# Reading a Helical Minibinder Against a Rab Family Protein, One Substitution at a Time

The target is a Rab family protein from Oscillatoriales, an order of cyanobacteria; the sequence may be one domain of it. The binder is a 91-residue helical minibinder. No binding has been measured for anything described here: the structures and the outcomes alike are computed.

Target sequence: MVKGNLLSRWWGVTMMGIMISLTGSISPVSVLAESDSSDPSETYTTIMDWCLNRENLSPDARYTVQLILREAGTFNCARASENLLNLNRLDLNTSLIRDVAPLGSLTNLTELRLMNNRISDISPLANLTNLENLDLSYNLLTDVSALGELMNLRVLNLSYNQINDVSSLNNLSRLNELNLNHNNISNISSLSSLERITYLFVRHNPIADQTCPISPRFICQF

Starting binder sequence: MPPTEEEKKLVEKMMKIAEKFGPKYAEKLNKALEEYLETGDEDKFRKDVLKIAAEVFEDPDLDMPEDERESEMFEYFRLLNELTARRRKRR

Structure prediction before any mutation:
Amino acid sequence: MVKGNLLSRWWGVTMMGIMISLTGSISPVSVLAESDSSDPSETYTTIMDWCLNRENLSPDARYTVQLILREAGTFNCARASENLLNLNRLDLNTSLIRDVAPLGSLTNLTELRLMNNRISDISPLANLTNLENLDLSYNLLTDVSALGELMNLRVLNLSYNQINDVSSLNNLSRLNELNLNHNNISNISSLSSLERITYLFVRHNPIADQTCPISPRFICQF
Amino acid sequence: MPPTEEEKKLVEKMMKIAEKFGPKYAEKLNKALEEYLETGDEDKFRKDVLKIAAEVFEDPDLDMPEDERESEMFEYFRLLNELTARRRKRR
């Protein structure tokens, strides 16, 4: 089946009735819109739905939902959803997270800390357009294009990743601080439009031309 | 919105740093700061300060070493970031 396959198909013996239904139809999967409750994750838009369907999620997504519910102080989905309505700050540093898709439902967040996890796909975070502070340091990132949607970001930490192309960050005109230390970046000229930046950390990157694209030039800390 | 006691301490420190760049730049920085405290317009405040910082860094007549200009301006930025963050949280 799709994806490694024995995969989402952990429906084995304990899922005999389900197996018949699933095996009759799997190609790498049609992703039904929101209605696909058998799709292991990517269609839910609310934390209520992520919670209600958590037993059908991939292990990585289910683990992230469990962390969110712990933050809400309850595993009752209705209560958790209500408690999370006013959650503006979430700290999940050093939590062994691989799948951030459930976090994409927490659209009221202004601060999200995800330092030191195992994250490589941050496309679900594009929904978090109220974020002002985001820490994704010490992860497995290469593609950060989703961050180009986060127009309210003021502080962004991407240090200790595997990033080489930062051109998508050019839209983040409210950035005050950007940490790109310890990546694979060779060119920062695309960052010339960051009009409000006061700290740009770019140490430990393979930048041969250390011309700062930002004025005053001492803001670039090579 | 009137500043808290903690914010007044930040403002005082920022004004003391501004004095180190001489009267021309102290006046410019303090005007930008006063406008921010009156209007709450953080975006204009940052743009004004960064323009003034570029002027300070490139001024051949300022009797202050380049590394000292940088270090004092970074401290000014740190205080600016702290002041603006505190005031945003109070709104």

The site on the target has two characters. One part is polar and rich in positive charge, with target Arg154, Arg174 and Arg196 near Asn176 and Glu195. The other is more hydrophobic, built from target Tyr199, Pro216, Phe218 and Ile219, with Arg217 and Thr198 close by.

The binder meets this site with helices 3 and 4. In the starting model, binder Glu42, Asp43 and Glu58 form salt bridges with target Arg154, Arg196 and Arg217 respectively. Binder Phe57, Phe74 and Phe77 cover the hydrophobic part. Binder Arg46 and Arg88 sit near target Arg154, where like charges meet.

Each variant below is compared with the reference, the best design so far. A variant predicted to be better becomes the new reference; otherwise the reference stays.

## 1. Leu50 to Lys and Leu80 to Met

These substitutions fall on helix 3 and helix 4 of the binder. Together they are predicted to be beneficial, and the variant becomes the reference. Leu50 lies against target Arg196; Lys50 instead hydrogen-bonds to the backbone of target Glu195 and Ile197 and rests against Pro216. Leu80 has no steady contact, and Met80 only grazes Thr198. A likely reason is that lysine can hydrogen-bond where leucine cannot, though the pair was not separated. Binder Glu42 also gains a salt bridge with Arg196.

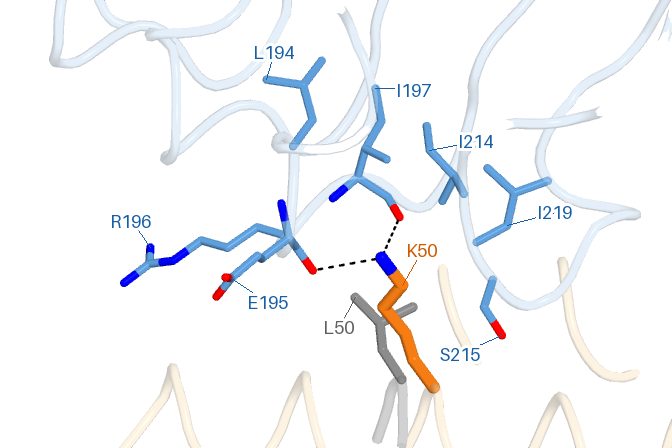
Leu50 to Lys on the binder (old side chain gray, new one orange), with target residues including Glu195, Arg196 and Ile197 in blue. Throughout, dashed lines are the polar contacts of just the one model drawn; some don't hold up in repeat predictions, and the text doesn't count them.

## 2. Lys47 to Ala and Glu70 to Asp

This variant is predicted to be strongly deleterious, so the reference stays. In the reference, binder Lys47 on helix 3 pairs with target Glu195, and binder Glu70 on helix 4 lies against target Phe218. The variant has no trustworthy modelled pose, so its new contacts cannot be read. Alanine cannot keep the salt bridge to Glu195, which may contribute, but the share of each substitution is unknown.

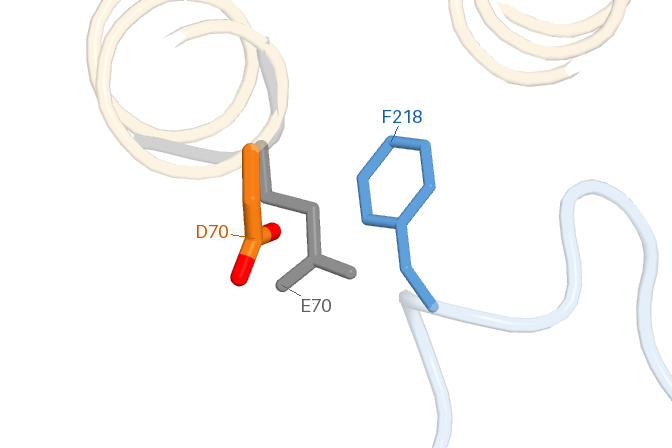
Glu70 to Asp on the binder, laid onto the earlier design's pose, near target Phe218.

## 3. Lys50 to Arg and Phe77 to Tyr

Here one positive residue replaces another on helix 3, and one aromatic replaces another on helix 4. The combination is predicted to be strongly deleterious, and the reference is unchanged. Lys50 holds the backbone of target Glu195 and Ile197, while Phe77 lies against Thr198, Tyr199, Phe218 and Ile219. Tyrosine would bring a polar hydroxyl to that largely hydrophobic contact, a possible cost. With no reliable pose for the variant, neither substitution can be singled out.

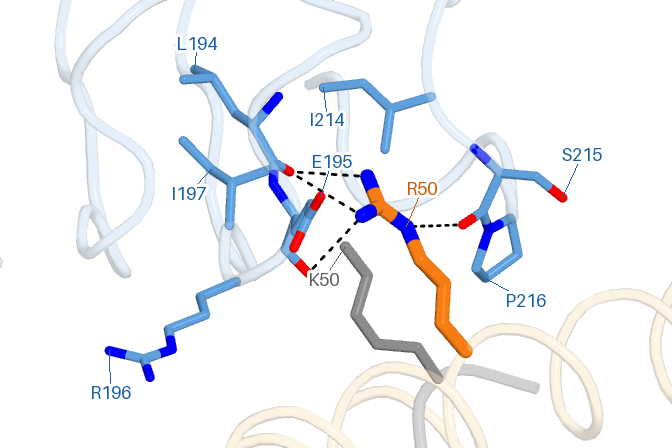
Lys50 to Arg on the binder, with target residues including Glu195, Ile197 and Pro216.

## 4. Phe57 to Leu and Met80 to Gln

Predicted to be strongly deleterious, this pair leaves the reference in place. Phe57, on helix 3, covers target Arg217 and Phe218; Met80, on helix 4, makes only marginal contact with Thr198. Leucine is hydrophobic but has no aromatic ring, so lost aromatic contact is a reasonable suspect. It remains a suspicion, because the model of this variant is too uncertain to show what replaces the old contacts.

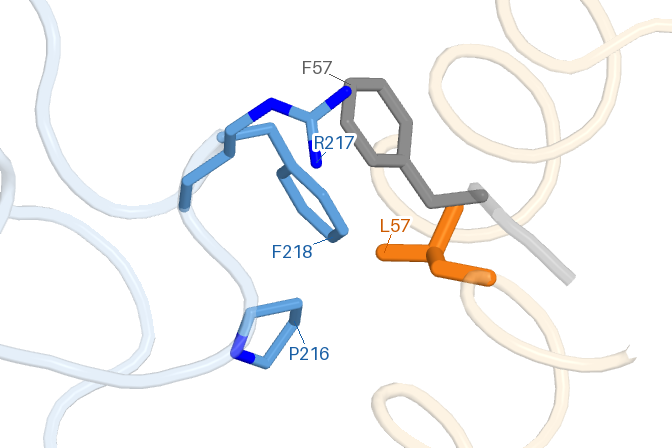
Phe57 to Leu on the binder, with target Pro216, Arg217 and Phe218.

## 5. Lys50 to Ala and Glu58 to Lys

Both substitutions are on helix 3, and together they are predicted to be strongly deleterious; the reference holds. Lys50 supplies hydrogen bonds to the backbone of target Glu195 and Ile197, which alanine's side chain cannot make. Glu58 forms a salt bridge with target Arg217, and a lysine there would set positive against positive. Either loss could matter, and the variant's pose is not dependable enough to tell them apart.

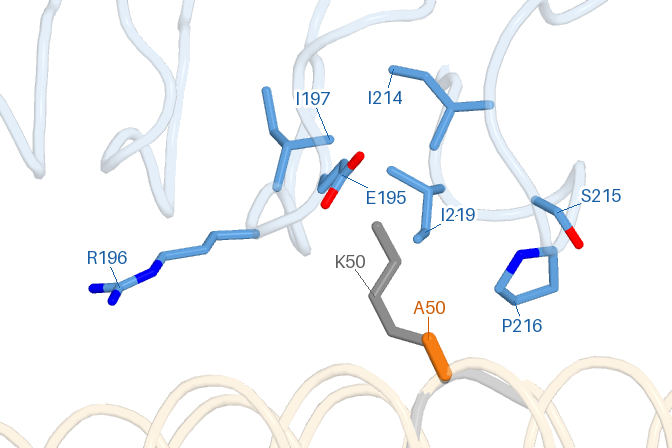
Lys50 to Ala on the binder, laid onto the earlier design's pose, with target residues including Glu195, Ile197 and Pro216.

## 6. Met73 to Phe and Arg88 to Glu

Both positions are on helix 4. The variant is predicted to be beneficial and becomes the reference. Residue 73 rests against target Phe218 before and after. Residue 88 changes more: Arg88 crowds target Arg154 with like charge, whereas Glu88 forms a salt bridge with Arg174. Replacing repulsion with attraction probably helps, although the contribution of Phe73 is not isolated.

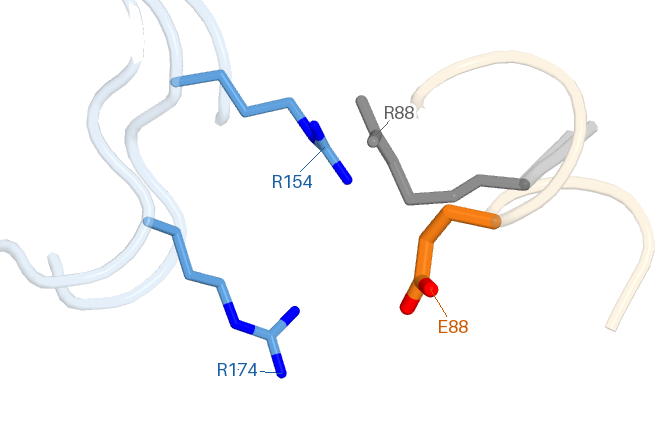
Arg88 to Glu on the binder, with target Arg154 and Arg174.

## 7. Ala85 to Ser

This single substitution on helix 4 is predicted to be neutral, and the reference does not change. Ala85 sits at the edge of the interface, just brushing target Arg154, and Ser85 does the same. The two side chains are similar in size, and serine's hydroxyl finds no partner in the model, which fits the lack of effect.

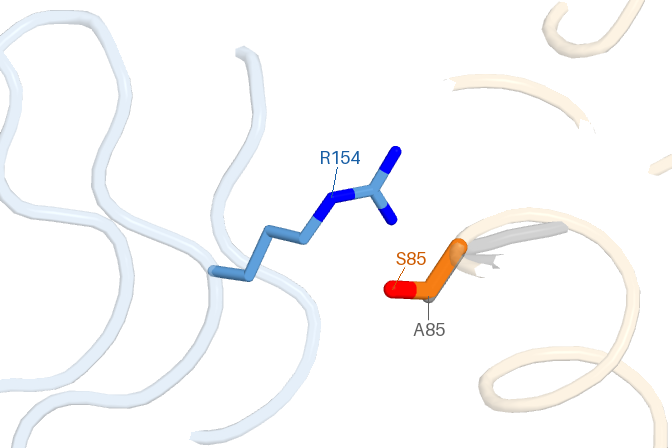
Ala85 to Ser on the binder, beside target Arg154.

## 8. Arg46 to Tyr

Made alone on helix 3, this substitution is predicted to be beneficial, and the variant becomes the reference. Arg46 hydrogen-bonds to target Asn176 and to the backbone of Arg196, but its positive charge lies close to Arg154 and Arg196. Tyr46 keeps the Asn176 hydrogen bond and lies against Asn176, Arg196 and Thr198. The likely gain is contact without like-charge repulsion. Nearby, binder Thr84 now hydrogen-bonds to Arg154, and Ala85 rests against it.

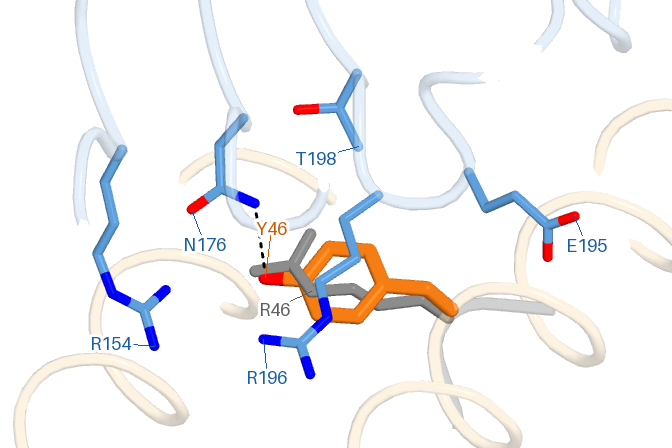
Arg46 to Tyr on the binder, with target residues including Asn176, Arg196 and Thr198.

## 9. Glu42 to Trp and Glu88 to Met

One substitution is on helix 3, the other on helix 4, and the pair is predicted to be strongly deleterious. The reference stays. Glu42 has salt bridges with target Arg154 and Arg196; Trp42 lies against Arg174 and Arg196 instead. Glu88 has a salt bridge with Arg174, while Met88 makes only slight contact with Arg154 and Arg174. Two negative charges are thus removed from an arginine-rich surface, a plausible cause that the added tryptophan contact does not offset.

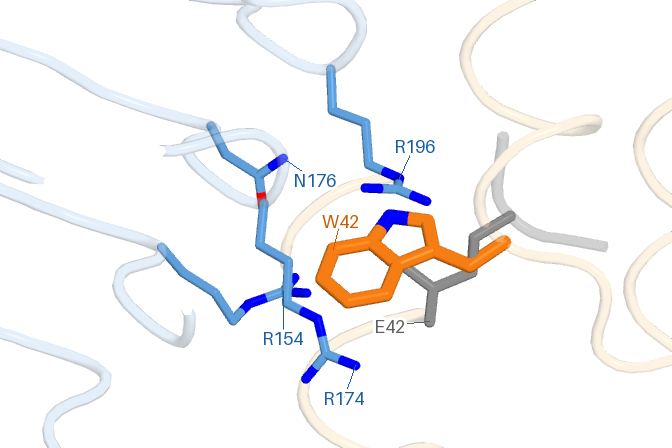
Glu42 to Trp on the binder, with target Arg154, Arg174, Asn176 and Arg196.

## 10. Asn81 to Thr and Thr84 to Tyr

These helix 4 substitutions are jointly predicted to be strongly deleterious, and the reference is kept. Asn81 hydrogen-bonds to target Thr198 and lies against Asn176; Thr81 has only a faint contact with Asn176. Thr84 hydrogen-bonds to Arg154, but Tyr84 finds no steady partner. Tyrosine's greater bulk may disturb the surroundings, since Glu42 also loses its salt bridge with Arg154 and Tyr46 its contact with Asn176.

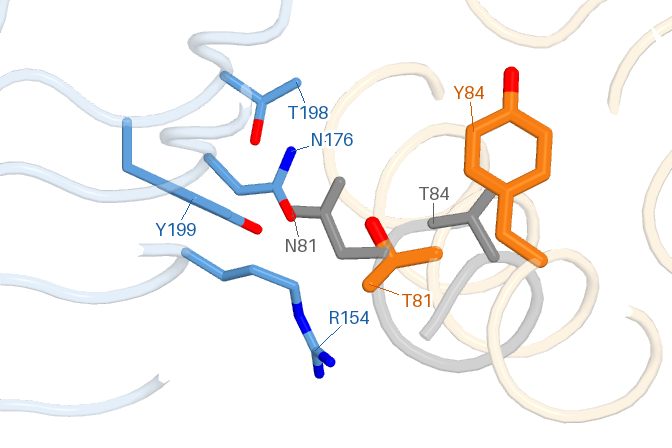
Asn81 to Thr and Thr84 to Tyr on the binder, with target Arg154, Asn176, Thr198 and Tyr199.

## 11. Phe77 to Ser and Asn81 to Thr

A strongly deleterious effect is predicted for this helix 4 pair, so the reference stands. Phe77 spans target Thr198, Tyr199, Phe218 and Ile219; Ser77 reaches only Thr198. Thr81 still touches Asn176 but loses the hydrogen bond to Thr198. Serine is too small and polar to replace the phenylalanine's hydrophobic contact, which probably accounts for some of the damage. The two effects cannot be separated.

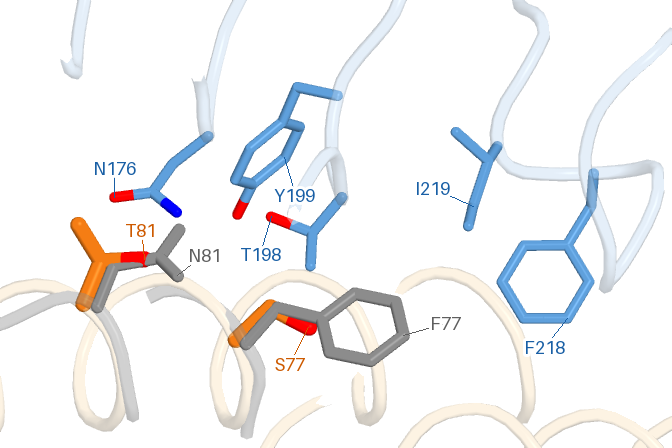
Phe77 to Ser and Asn81 to Thr on the binder, with target Asn176, Thr198, Tyr199, Phe218 and Ile219.

## 12. Glu70 to Asp and Arg91 to Ala

The first substitution is on helix 4, the second in the loop at the binder's end. Together they are predicted to be deleterious, and the reference remains. Yet Asp70 rests against target Phe218 just as Glu70 does, and residue 91 has no steady target contact in either form. The listed contacts therefore do not explain the result.

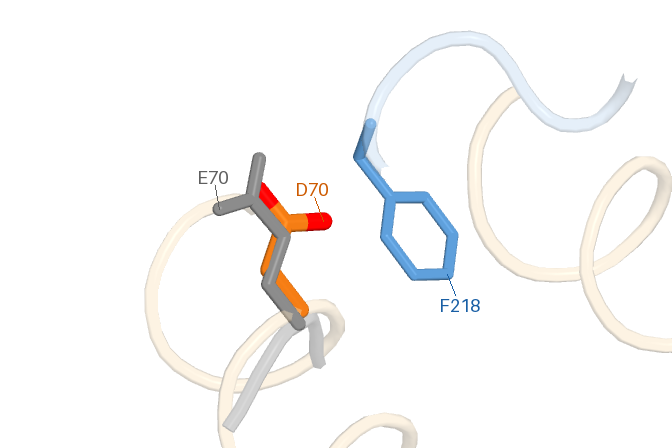
Glu70 to Asp on the binder, near target Phe218.

## 13. Ala54 to Leu and Glu70 to Gly

This variant, changed on helices 3 and 4, is predicted to be deleterious; the reference is retained. Residue 54 lies against target Pro216 as either alanine or leucine. Gly70, having no side chain, keeps only a trace of Glu70's contact with Phe218. Binder Glu58 also loses its salt bridge with Arg217. Leucine's extra bulk may shift the helix slightly, but the model does not establish this.

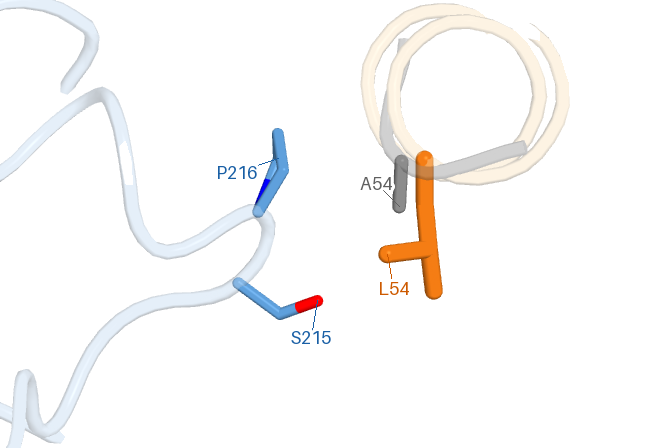
Ala54 to Leu on the binder, with target Ser215 and Pro216.

## 14. Glu42 to Tyr and Asn81 to Glu

Spanning helices 3 and 4, this pair is predicted to be strongly deleterious and does not displace the reference. Glu42 pairs with target Arg154 and Arg196, and tyrosine lacks the negative charge to do so. Asn81 hydrogen-bonds to Thr198 and touches Asn176. No convincing pose exists for the variant, so the fate of these contacts is unknown, as is the balance between the two substitutions.

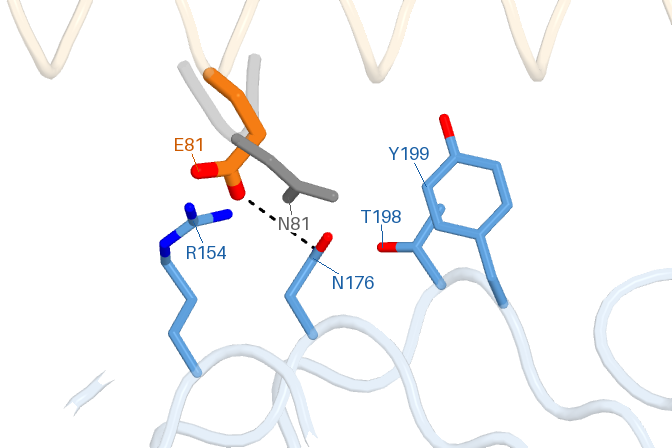
Asn81 to Glu on the binder, with target Arg154, Asn176, Thr198 and Tyr199.

## 15. Tyr46 to Glu and Arg91 to Thr

The prediction for this helix 3 and end-loop pair is strongly deleterious, and the reference is unchanged. Glu46 gains a salt bridge with target Arg196, but Tyr46's contacts with Asn176 and Thr198 disappear, as does Thr84's hydrogen bond to Arg154. Residue 91 touches nothing steadily before or after. The new charge pair apparently does not repay the loss of the larger aromatic side chain.

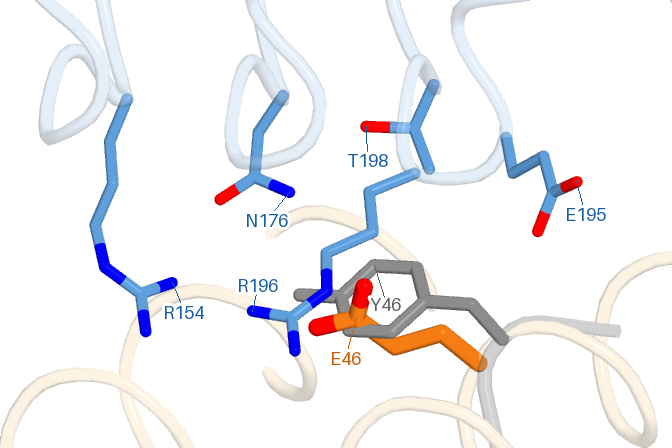
Tyr46 to Glu on the binder, with target residues including Asn176, Arg196 and Thr198.

## 16. Phe57 to His and Ala85 to Glu

With one substitution on helix 3 and one on helix 4, this variant is predicted to be neutral, and the reference stays. His57 still lies against target Arg217 and Phe218, perhaps because histidine is also aromatic. Glu85 keeps contact with Arg154 but brings like charge near target Glu132, and Glu42 loses its salt bridge with Arg154. Small opposing effects could be hidden in the combined result.

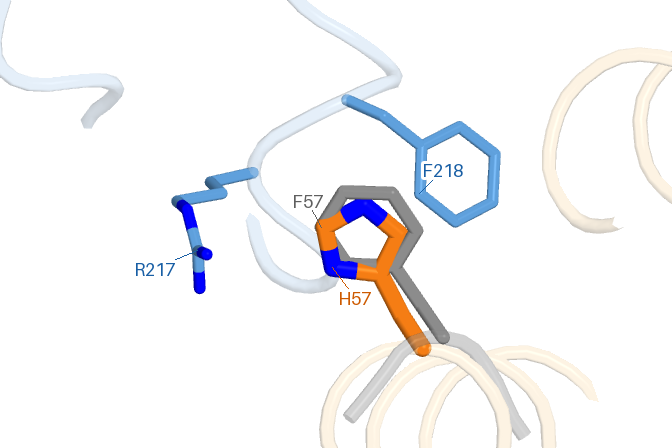
Phe57 to His on the binder, with target Arg217 and Phe218.

## 17. Glu42 to Trp and Phe74 to Val

This helix 3 and helix 4 pair is predicted to be strongly deleterious, leaving the reference as it was. Trp42 touches target Arg196 but forms neither of Glu42's salt bridges. Val74 keeps its backbone hydrogen bond to Tyr199, yet loses contact with Phe218, Ile219 and Gln221. Valine's smaller side chain plausibly explains that lost contact. Glu88 also loses its salt bridge with Arg174.

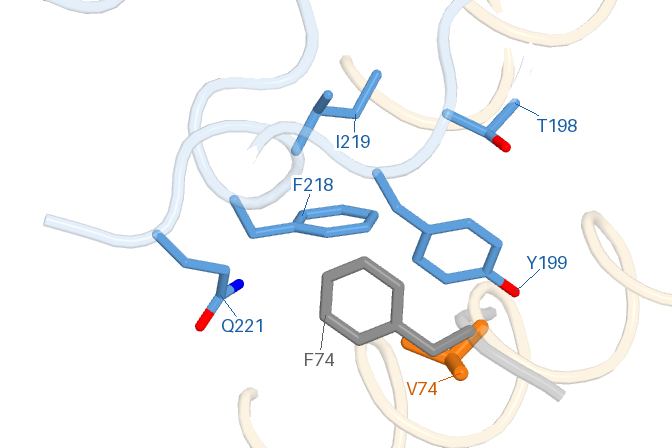
Phe74 to Val on the binder, with target Thr198, Tyr199, Phe218, Ile219 and Gln221.

## The final design

The best design overall is the variant from section 8. It differs from the start by Arg46 to Tyr, Leu50 to Lys, Met73 to Phe, Leu80 to Met and Arg88 to Glu. Its predicted improvement over the start is large, and its modelled interface is confident.

Final binder sequence: MPPTEEEKKLVEKMMKIAEKFGPKYAEKLNKALEEYLETGDEDKFYKDVKKIAAEVFEDPDLDMPEDERESEFFEYFRLMNELTARREKRR

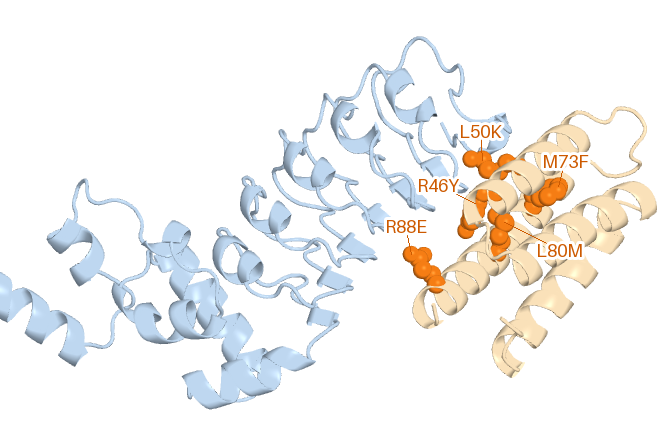
The whole final complex, with the target pale blue, the binder pale orange and the side chains that differ from the start shown as orange spheres.

## What this target wants from a binder

Facing target Arg154, Arg174 and Arg196, the predictions favor negative side chains at binder positions 42 and 88. Every variant replacing Glu42 with an aromatic residue fares far worse, though always alongside another substitution. Charge is not a universal remedy: at position 46 the predictions favor tyrosine, whose benefit over arginine is isolated, while glutamate fares far worse in combination.

At position 50, lysine is the favored choice, using its side chain to hold the backbone of target Glu195 and Ile197. Arginine and alanine both appear in far worse variants, but each has a partner substitution that could share the blame.

Against target Tyr199, Phe218 and Ile219, the predictions favor keeping phenylalanine at positions 74 and 77. Position 57 seems to want an aromatic side chain: histidine appears in a neutral pair, leucine in a far worse one. Asn81 is best kept for its contacts with Thr198 and Asn176, and Glu70 is best left alone, though the reason is unclear. Both conclusions rest on combined substitutions.

Position 85 is more forgiving, with serine neutral alone and glutamate neutral in a pair. Above all, the predictions advise against placing positive charge beside the target's arginines, shrinking the central phenylalanines, or trading a well-placed polar contact for bulk.